The target is a META domain-containing protein from Ideonella, and the sequence shown may be a single domain of it.

Target sequence: MEHRPLRGTYWKVVELGGAKVAVSDRVQEPHLNFSASELRVSGSSGCNRLMGSFEHQGAALKFGPLAGTRMACLEPALASQEQQIFTQLQRVRSYRIHGDDLALLDATGQVSLKLQSVMLR

Its site is formed mostly by strands. Met51 and the stretch from Pro65 to Thr69 offer largely nonpolar surface and backbone groups, while Arg40, Arg49 and Arg70 supply positive charge. A 77-residue minibinder meets this site with its first strand, its first helix and the loop that follows.

Starting binder: GVVEEFEYQNVTFEEFAKSVKENKEYFGGITEKDLKEAKKLVEKNKKYAEYKTEDFALIFRKKGDKATVNILLYKLN

Co-folded model of the target and the binder:
Amino acid sequence: MEHRPLRGTYWKVVELGGAKVAVSDRVQEPHLNFSASELRVSGSSGCNRLMGSFEHQGAALKFGPLAGTRMACLEPALASQEQQIFTQLQRVRSYRIHGDDLALLDATGQVSLKLQSVMLR
Amino acid sequence: GVVEEFEYQNVTFEEFAKSVKENKEYFGGITEKDLKEAKKLVEKNKKYAEYKTEDFALIFRKKGDKATVNILLYKLN
Repeated sequence: MEHRPLRGTYWKVVELGGAKVAVSDRVQEPHLNFSASELRVSGSSGCNRLMGSFEHQGAALKFGPLAGTRMACLEPALASQEQQIFTQLQRVRSYRIHGDDLALLDATGQVSLKLQSVMLR
Repeated sequence: GVVEEFEYQNVTFEEFAKSVKENKEYFGGITEKDLKEAKKLVEKNKKYAEYKTEDFALIFRKKGDKATVNILLYKLN
């Protein structure tokens, strides 16, 4: 069974708290990149870039402090979703990868976010 | 003017300072001396502190030992 590595993969956020994420042509799709060479995470919450650090050992995963840029997020649903992404990331304690699918799990083992790798060629 | 703004939510000063030092790509202009001076202002003020230089500002809105911290960068290219 071949699974995508956590690090060095572009992970598009597809579900948040059990609901599909909203997408708009006017903002970047929400996504995460875990650096292959450093314990740094970057990406987008939609309206804004996000960045920070993470700790990773086996299936254990925990984000450090996350910073976001402060661009205006004019649609209330996207603003709410953006805040929810930051909130849910702070709850993550482990992950699972099956093929191209990544699940980020909270301390109870429930899925906080689902992501998919994007195949570029 | 403000070139870029970053926000940390719900961080202790120590967490904030460590993250700033780890992200020199963005925050390399914020020195250890700046952080020590900002810490003094944060400790002196109960709810709000601001540390400003010509290159950046740090704005702390406190709740207990944690804060929302905004970093305003003013760099000229």

Every structure and outcome described here comes from computer prediction, not from measurement. Each round applies swaps to the baseline, the best design so far, and is judged against it.

Round 1 makes Glu4Tyr + Glu15Phe. The binder's Glu4, in the first strand, forms a salt bridge with the target's Arg49, and its Glu15, in the first helix, rests against the target's Pro65. The variant underperforms in silico, and its position on the target is uncertain. Tyrosine cannot replace the charge pairing, a plausible cost, though the ring at position 15 may also matter.

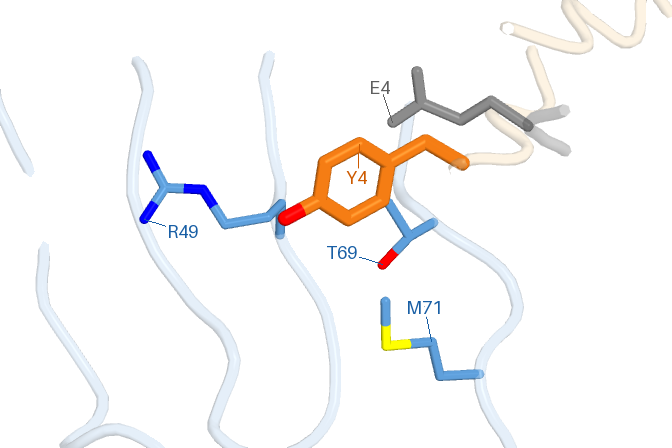
Glu4Tyr near Arg49, Thr69 and Met71, with the old side chain gray, the new one orange and the target's residues blue. Here and below, any dashes link polar atoms that lie close in one sampled model; the text follows the consensus of the predictions, so the two can differ.

Round 2 tries Glu4Lys + Glu25Ser, replacing the partner of the target's Arg49 and a loop glutamate that only grazes the target's Arg40. The pair is predicted to weaken binding, and no reliable placement emerges. Lysine would bring a positive charge toward an arginine, so repulsion is a reasonable suspect.

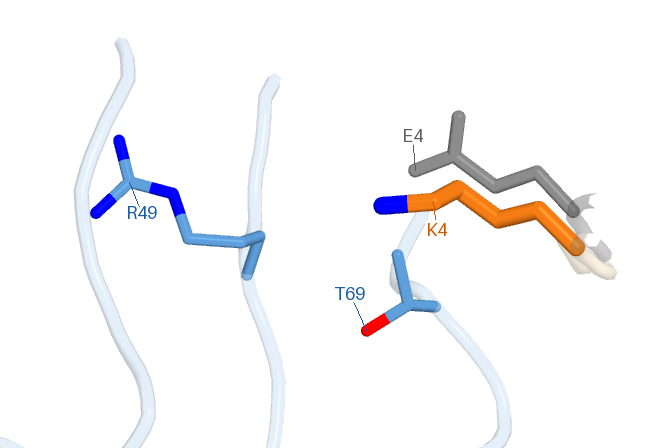
Glu4Lys with the target's Arg49 and Thr69.

Round 3 combines Glu7Ser + Gln9Phe in the first strand. Glu7 makes a backbone hydrogen bond with the target's Gly68, and both lies against and forms a salt bridge with Arg70. Gln9 hydrogen-bonds to the target's Gln83. The change is computed to be unfavorable, leaving the bound arrangement in doubt. Serine may be too short to cover Arg70, and a phenylalanine side chain cannot keep the bond to Gln83.

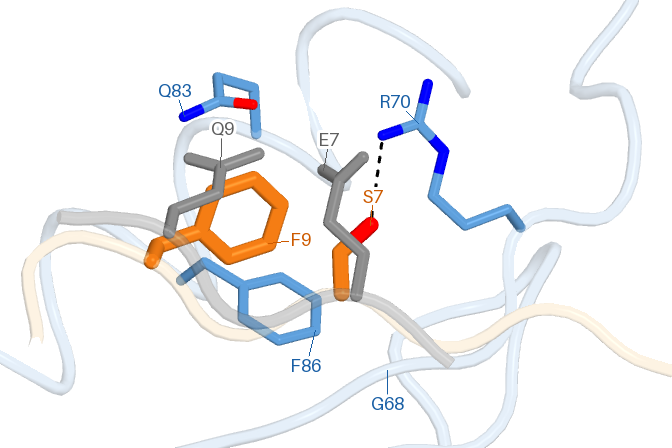
Glu7Ser and Gln9Phe with the target's Gly68, Arg70, Gln83 and Phe86.

In round 4, Glu5Gln + Glu7Tyr alters both binder residues that lean on the target's Arg70. Glu5 also bonds to that arginine, backbone to backbone. In silico, this design underperforms the baseline, and it cannot be placed with confidence. The loss of both negative charges near Arg70 could be responsible, as could the bulk of tyrosine.

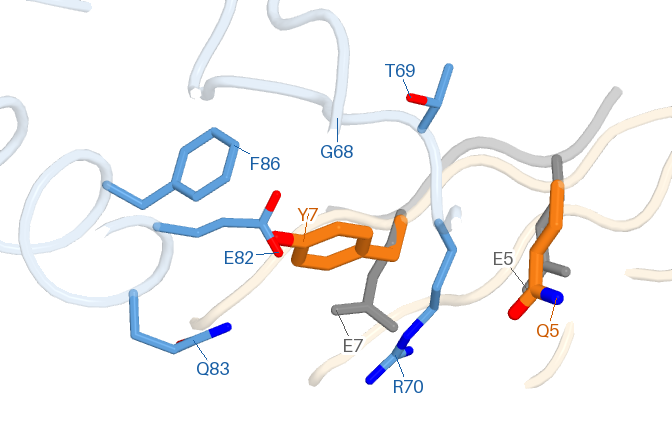
Glu7Tyr and Glu5Gln near the target's Gly68, Thr69 and Arg70.

Round 5 introduces Glu7Gln + Glu50Lys. Glu7 holds the target's Gly68 and Arg70, whereas Glu50, in the binder's second strand, has no consistent contact with the target. These swaps are predicted to strengthen binding, and both enter the baseline. Gln7 keeps the backbone bond to Gly68 and still lies along Arg70, without the salt bridge, while Lys50 stays out of the interface. That salt bridge thus appears dispensable when the side chain keeps its shape. The contacts do not explain the gain, and neither swap can be credited alone.

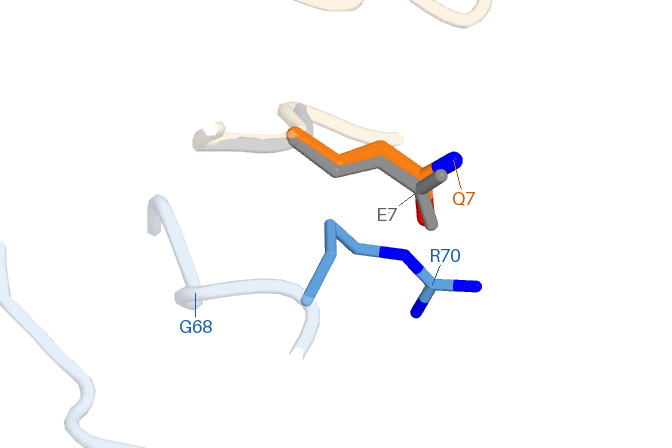
Glu7Gln with the target's Gly68 and Arg70.

Round 6 tests Phe6Leu + Glu25Asp. Phe6, in the first strand, sits on the target's Met51 and Thr69, and in the current baseline Glu25 forms a salt bridge with Arg40. The result is computed to be strongly unfavorable, with no dependable binding geometry. Both swaps keep the general chemistry but shrink the side chain, so leucine may cover too little surface and aspartate may fall short of Arg40.

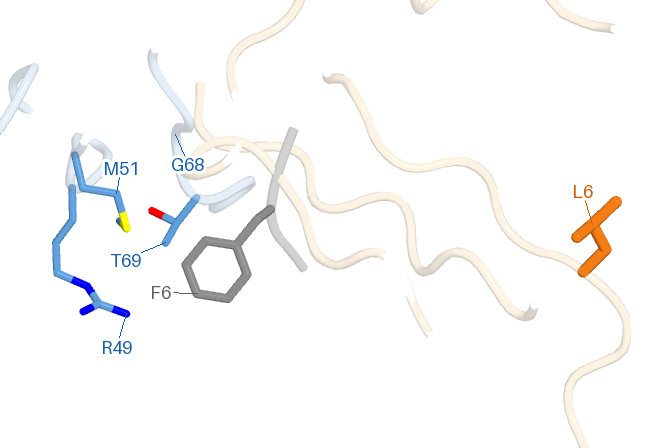
Phe6Leu laid onto the earlier design's pose, with the target's Arg49, Met51, Gly68 and Thr69.

Round 7 pairs Glu5Trp + Tyr8Met. Glu5 adjoins the target's Arg70, and its strand neighbor Tyr8 spreads across Pro65, Leu66 and Ala67. Binding is predicted to weaken sharply, and the model settles on no trustworthy arrangement. Flexible methionine may be a poor substitute for a flat ring on this patch, and tryptophan removes a negative charge near the arginine.

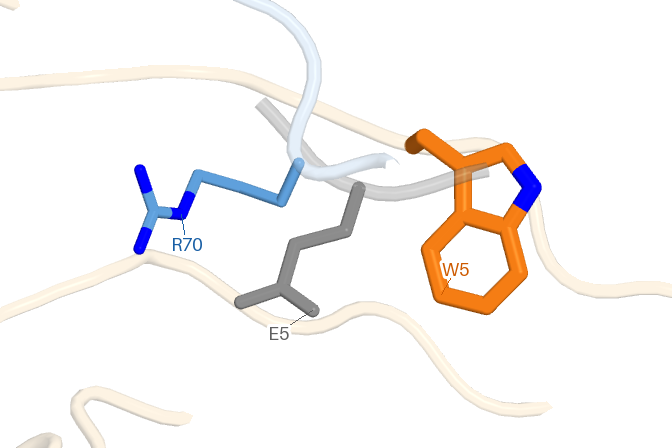
Glu5Trp laid onto the earlier design's pose, beside the target's Arg70.

Round 8 brings Glu5Phe + Val11Phe, replacing the glutamate at the target's Arg70 and a first-strand valine that touches Pro65. The design underperforms by a wide margin in silico, and its docking is unresolved. Two large rings might crowd the strand where it lies close to the target, although that cannot be checked without a reliable structure.

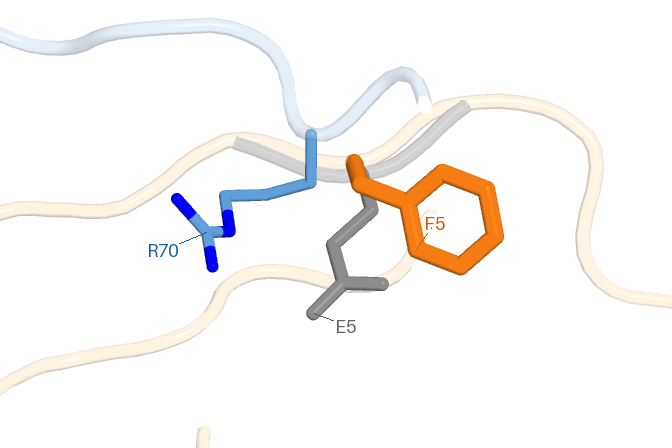
Glu5Phe laid onto the earlier design's pose, next to the target's Arg70.

The swaps in round 9 are Glu5Asp + Gln7Arg. The outgoing residues both flank the target's Arg70 and make backbone bonds, Glu5 to Arg70 and Gln7 to Gly68. This combination is computed to be highly unfavorable, and no credible complex results. Arginine at position 7 would face a like charge, and aspartate, though still acidic, may lack the length to lie along Arg70.

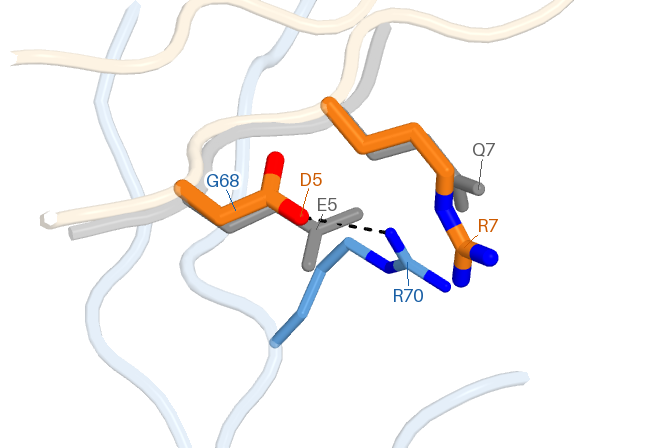
Gln7Arg and Glu5Asp with the target's Gly68 and Arg70.

Round 10 applies Tyr8Phe + Glu25Phe. Tyr8 covers the target's Pro65, Leu66 and Ala67, and Glu25 pairs with Arg40. Much weaker binding is predicted, with the binder's orientation left uncertain. Position 8 loses only a hydroxyl, while position 25 loses the charge its salt bridge requires. The latter seems the likelier cause, but the two are not separated.

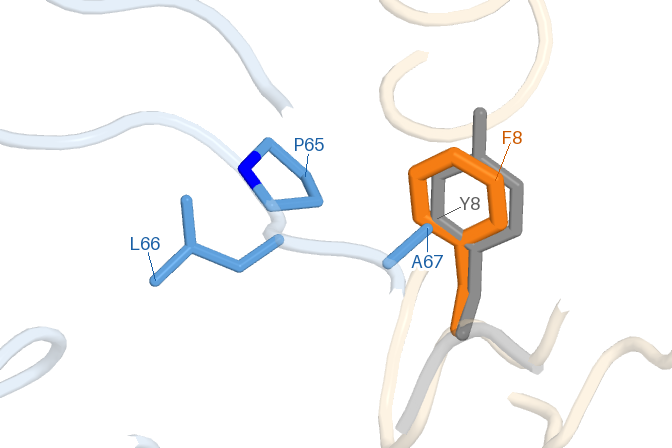
Tyr8Phe with the target's Pro65, Leu66 and Ala67.

Round 11 makes Glu22Phe + Asn23Phe, where the binder's first helix gives way to the loop. Glu22 has a hydrogen bond to the target's Arg40 involving the backbone, and Asn23 just brushes the same arginine. The variant far outperforms the baseline in silico, and both swaps are carried forward. Phe22 lies against the target's Arg40 and Ser53, and Phe23 against Arg40, Met51 and Gly52. Elsewhere, the binder's Phe27 gains contact with Met51 and its Glu15 leaves Pro65. The rings probably bury surface that the polar residues left open. Arginine's aliphatic stem and flat, charged tip both suit aromatic partners, and glycine leaves room for a ring to approach the strand.

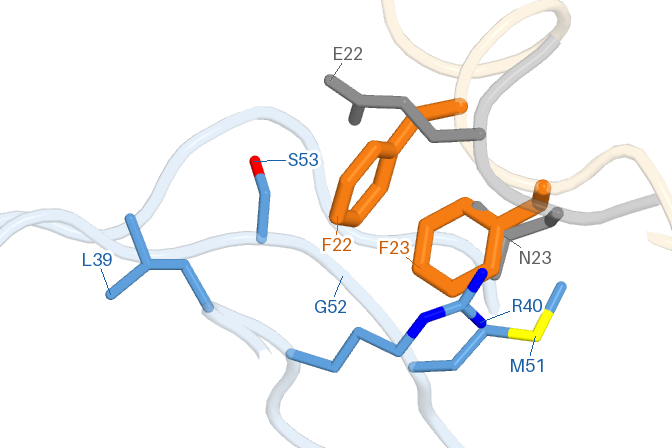
Asn23Phe and Glu22Phe with the target's Leu39, Arg40, Met51, Gly52 and Ser53.

Round 12 tries Val11Ile + Tyr26Pro. Val11 now only skims the target's Pro65, and Tyr26, in the loop, rests on Met51. The swaps are computed to be unfavorable. Ile11 makes fuller contact with Pro65 and Pro26 still touches Met51, but the binder's Glu25 loses its salt bridge with Arg40. Proline restricts the backbone and may reshape the loop enough to displace its neighbor.

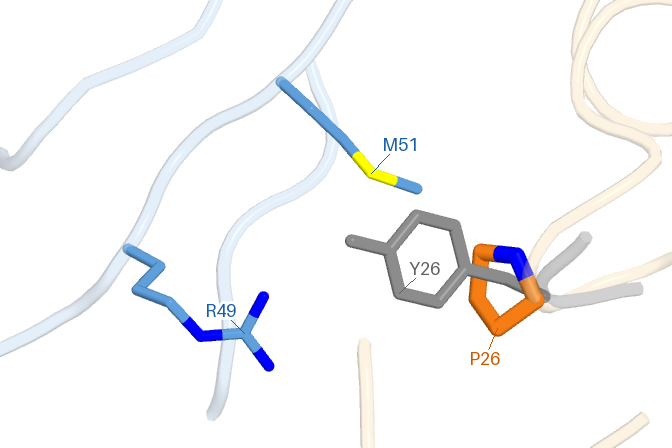
Tyr26Pro with the target's Arg49 and Met51.

Round 13 joins Gln7Ile + Tyr26Phe. Gln7 bonds to the backbone of the target's Gly68 and leans on Arg70, while Tyr26 contacts Met51. The pair is predicted to weaken binding. Yet Ile7 keeps both interactions, Phe26 reaches Arg49 as well as Met51, and the binder's Glu15 returns to Pro65. These contacts do not account for the decline. Each swap removes a polar group near an arginine, which may be a cost.

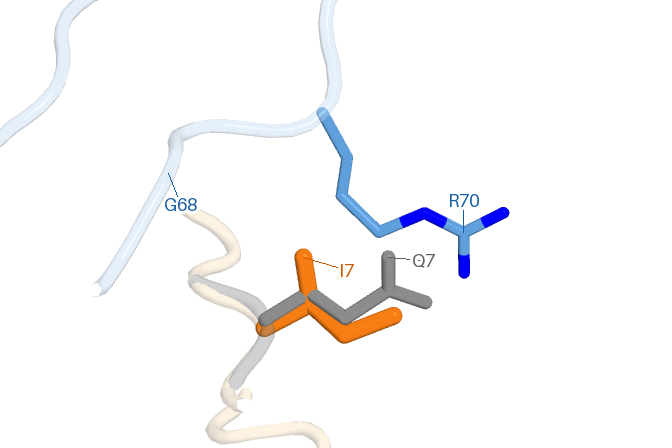
Gln7Ile with the target's Gly68 and Arg70.

Round 14 tests Glu4Lys + Phe27Leu. Glu4 is still paired with the target's Arg49, and the loop residue Phe27 sits against Met51. In silico, the variant underperforms. Neither Lys4 nor Leu27 keeps a consistent contact with the target. Charge reversal removes the salt bridge, in keeping with the earlier results at position 4, and leucine seems too small to reach the methionine.

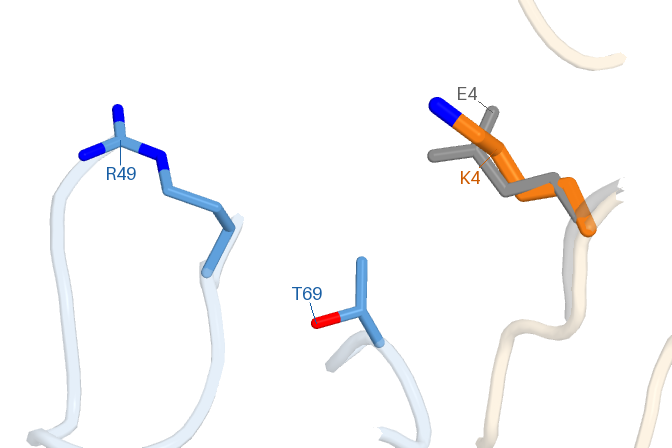
Glu4Lys near the target's Arg49 and Thr69.

Round 15 introduces Phe6Trp + Ala57Thr. Phe6 contacts the target's Met51 and Thr69, and Ala57, in the binder's third strand, has no lasting contact with the target. The change is computed to be favorable, and both swaps join the baseline. Trp6 keeps Met51 and Thr69 and extends to Arg49, Ala67 and Gly68. The binder's Glu15 again meets Pro65, while Thr57 remains outside the interface. The broader ring probably fills this surface better, consistent with the poor showing of the leucine variant. Threonine suits strands, however, and could contribute indirectly.

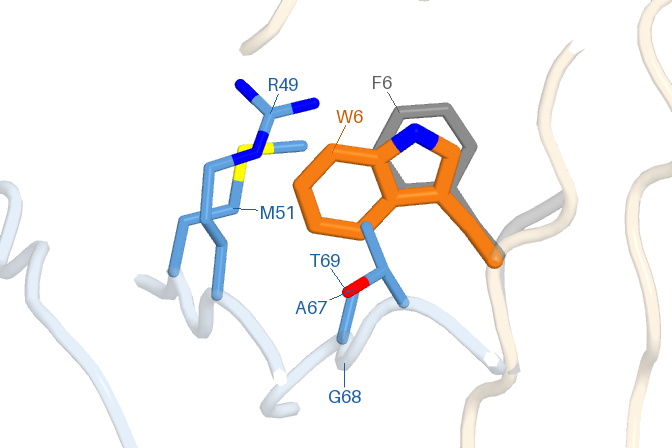
Phe6Trp with the target's Arg49, Met51, Ala67, Gly68 and Thr69.

Round 16 combines Glu5Arg + Glu25Tyr. Glu5 lies against the target's Arg70 and bonds to its backbone, and Glu25 forms the salt bridge with Arg40. Binding is predicted to weaken. Arg5 preserves both interactions with Arg70, but Tyr25 has no stable hold on the target. The lost salt bridge and the new positive charge beside Arg70 are both plausible causes.

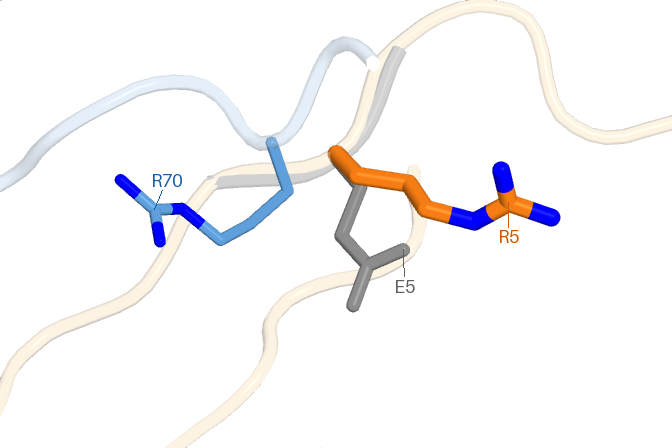
Glu5Arg with the target's Arg70.

The best design overall is the baseline from round 15, carrying Phe6Trp + Glu7Gln + Glu22Phe + Asn23Phe + Glu50Lys + Ala57Thr. It far outperforms the starting binder in silico, and its interface is predicted with confidence.

Final binder: GVVEEWQYQNVTFEEFAKSVKFFKEYFGGITEKDLKEAKKLVEKNKKYAKYKTEDFTLIFRKKGDKATVNILLYKLN

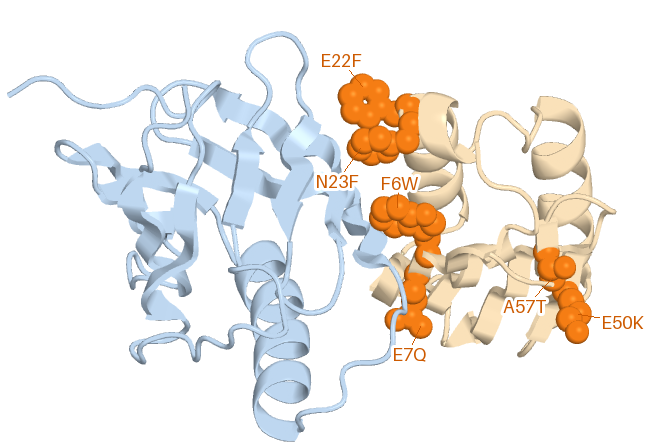
The whole final complex, with the target pale blue, the binder pale orange and the side chains that differ from the start as orange spheres.

For this target, the predictions favor a binder whose first strand makes backbone hydrogen bonds to Gly68 and Arg70, supported by broad aromatic cover. The binder's Trp6, Phe23, Tyr26 and Phe27 gather around the target's Met51, its Phe22 and Phe23 lie against Arg40, and its Tyr8 spans Pro65 to Ala67. Its Val11, Glu15 and Ser19 also meet Pro65. Among polar positions, the predictions favor glutamate at 4 and 25 for salt bridges with Arg49 and Arg40, glutamate at 5 and glutamine at 7 alongside Arg70, and glutamine at 9 for Gln83.

They disfavor positive charges at binder positions 4, 5 and 7, smaller side chains at 6 and 27, proline at 26, and the tested replacements for Tyr8 and Glu25. Rings are not favored everywhere: they accompany gains at 6, 22 and 23, but losses at 4, 5, 7, 9, 11, 15 and 25. Because every swap is tested with a partner, these preferences for individual positions remain inferences.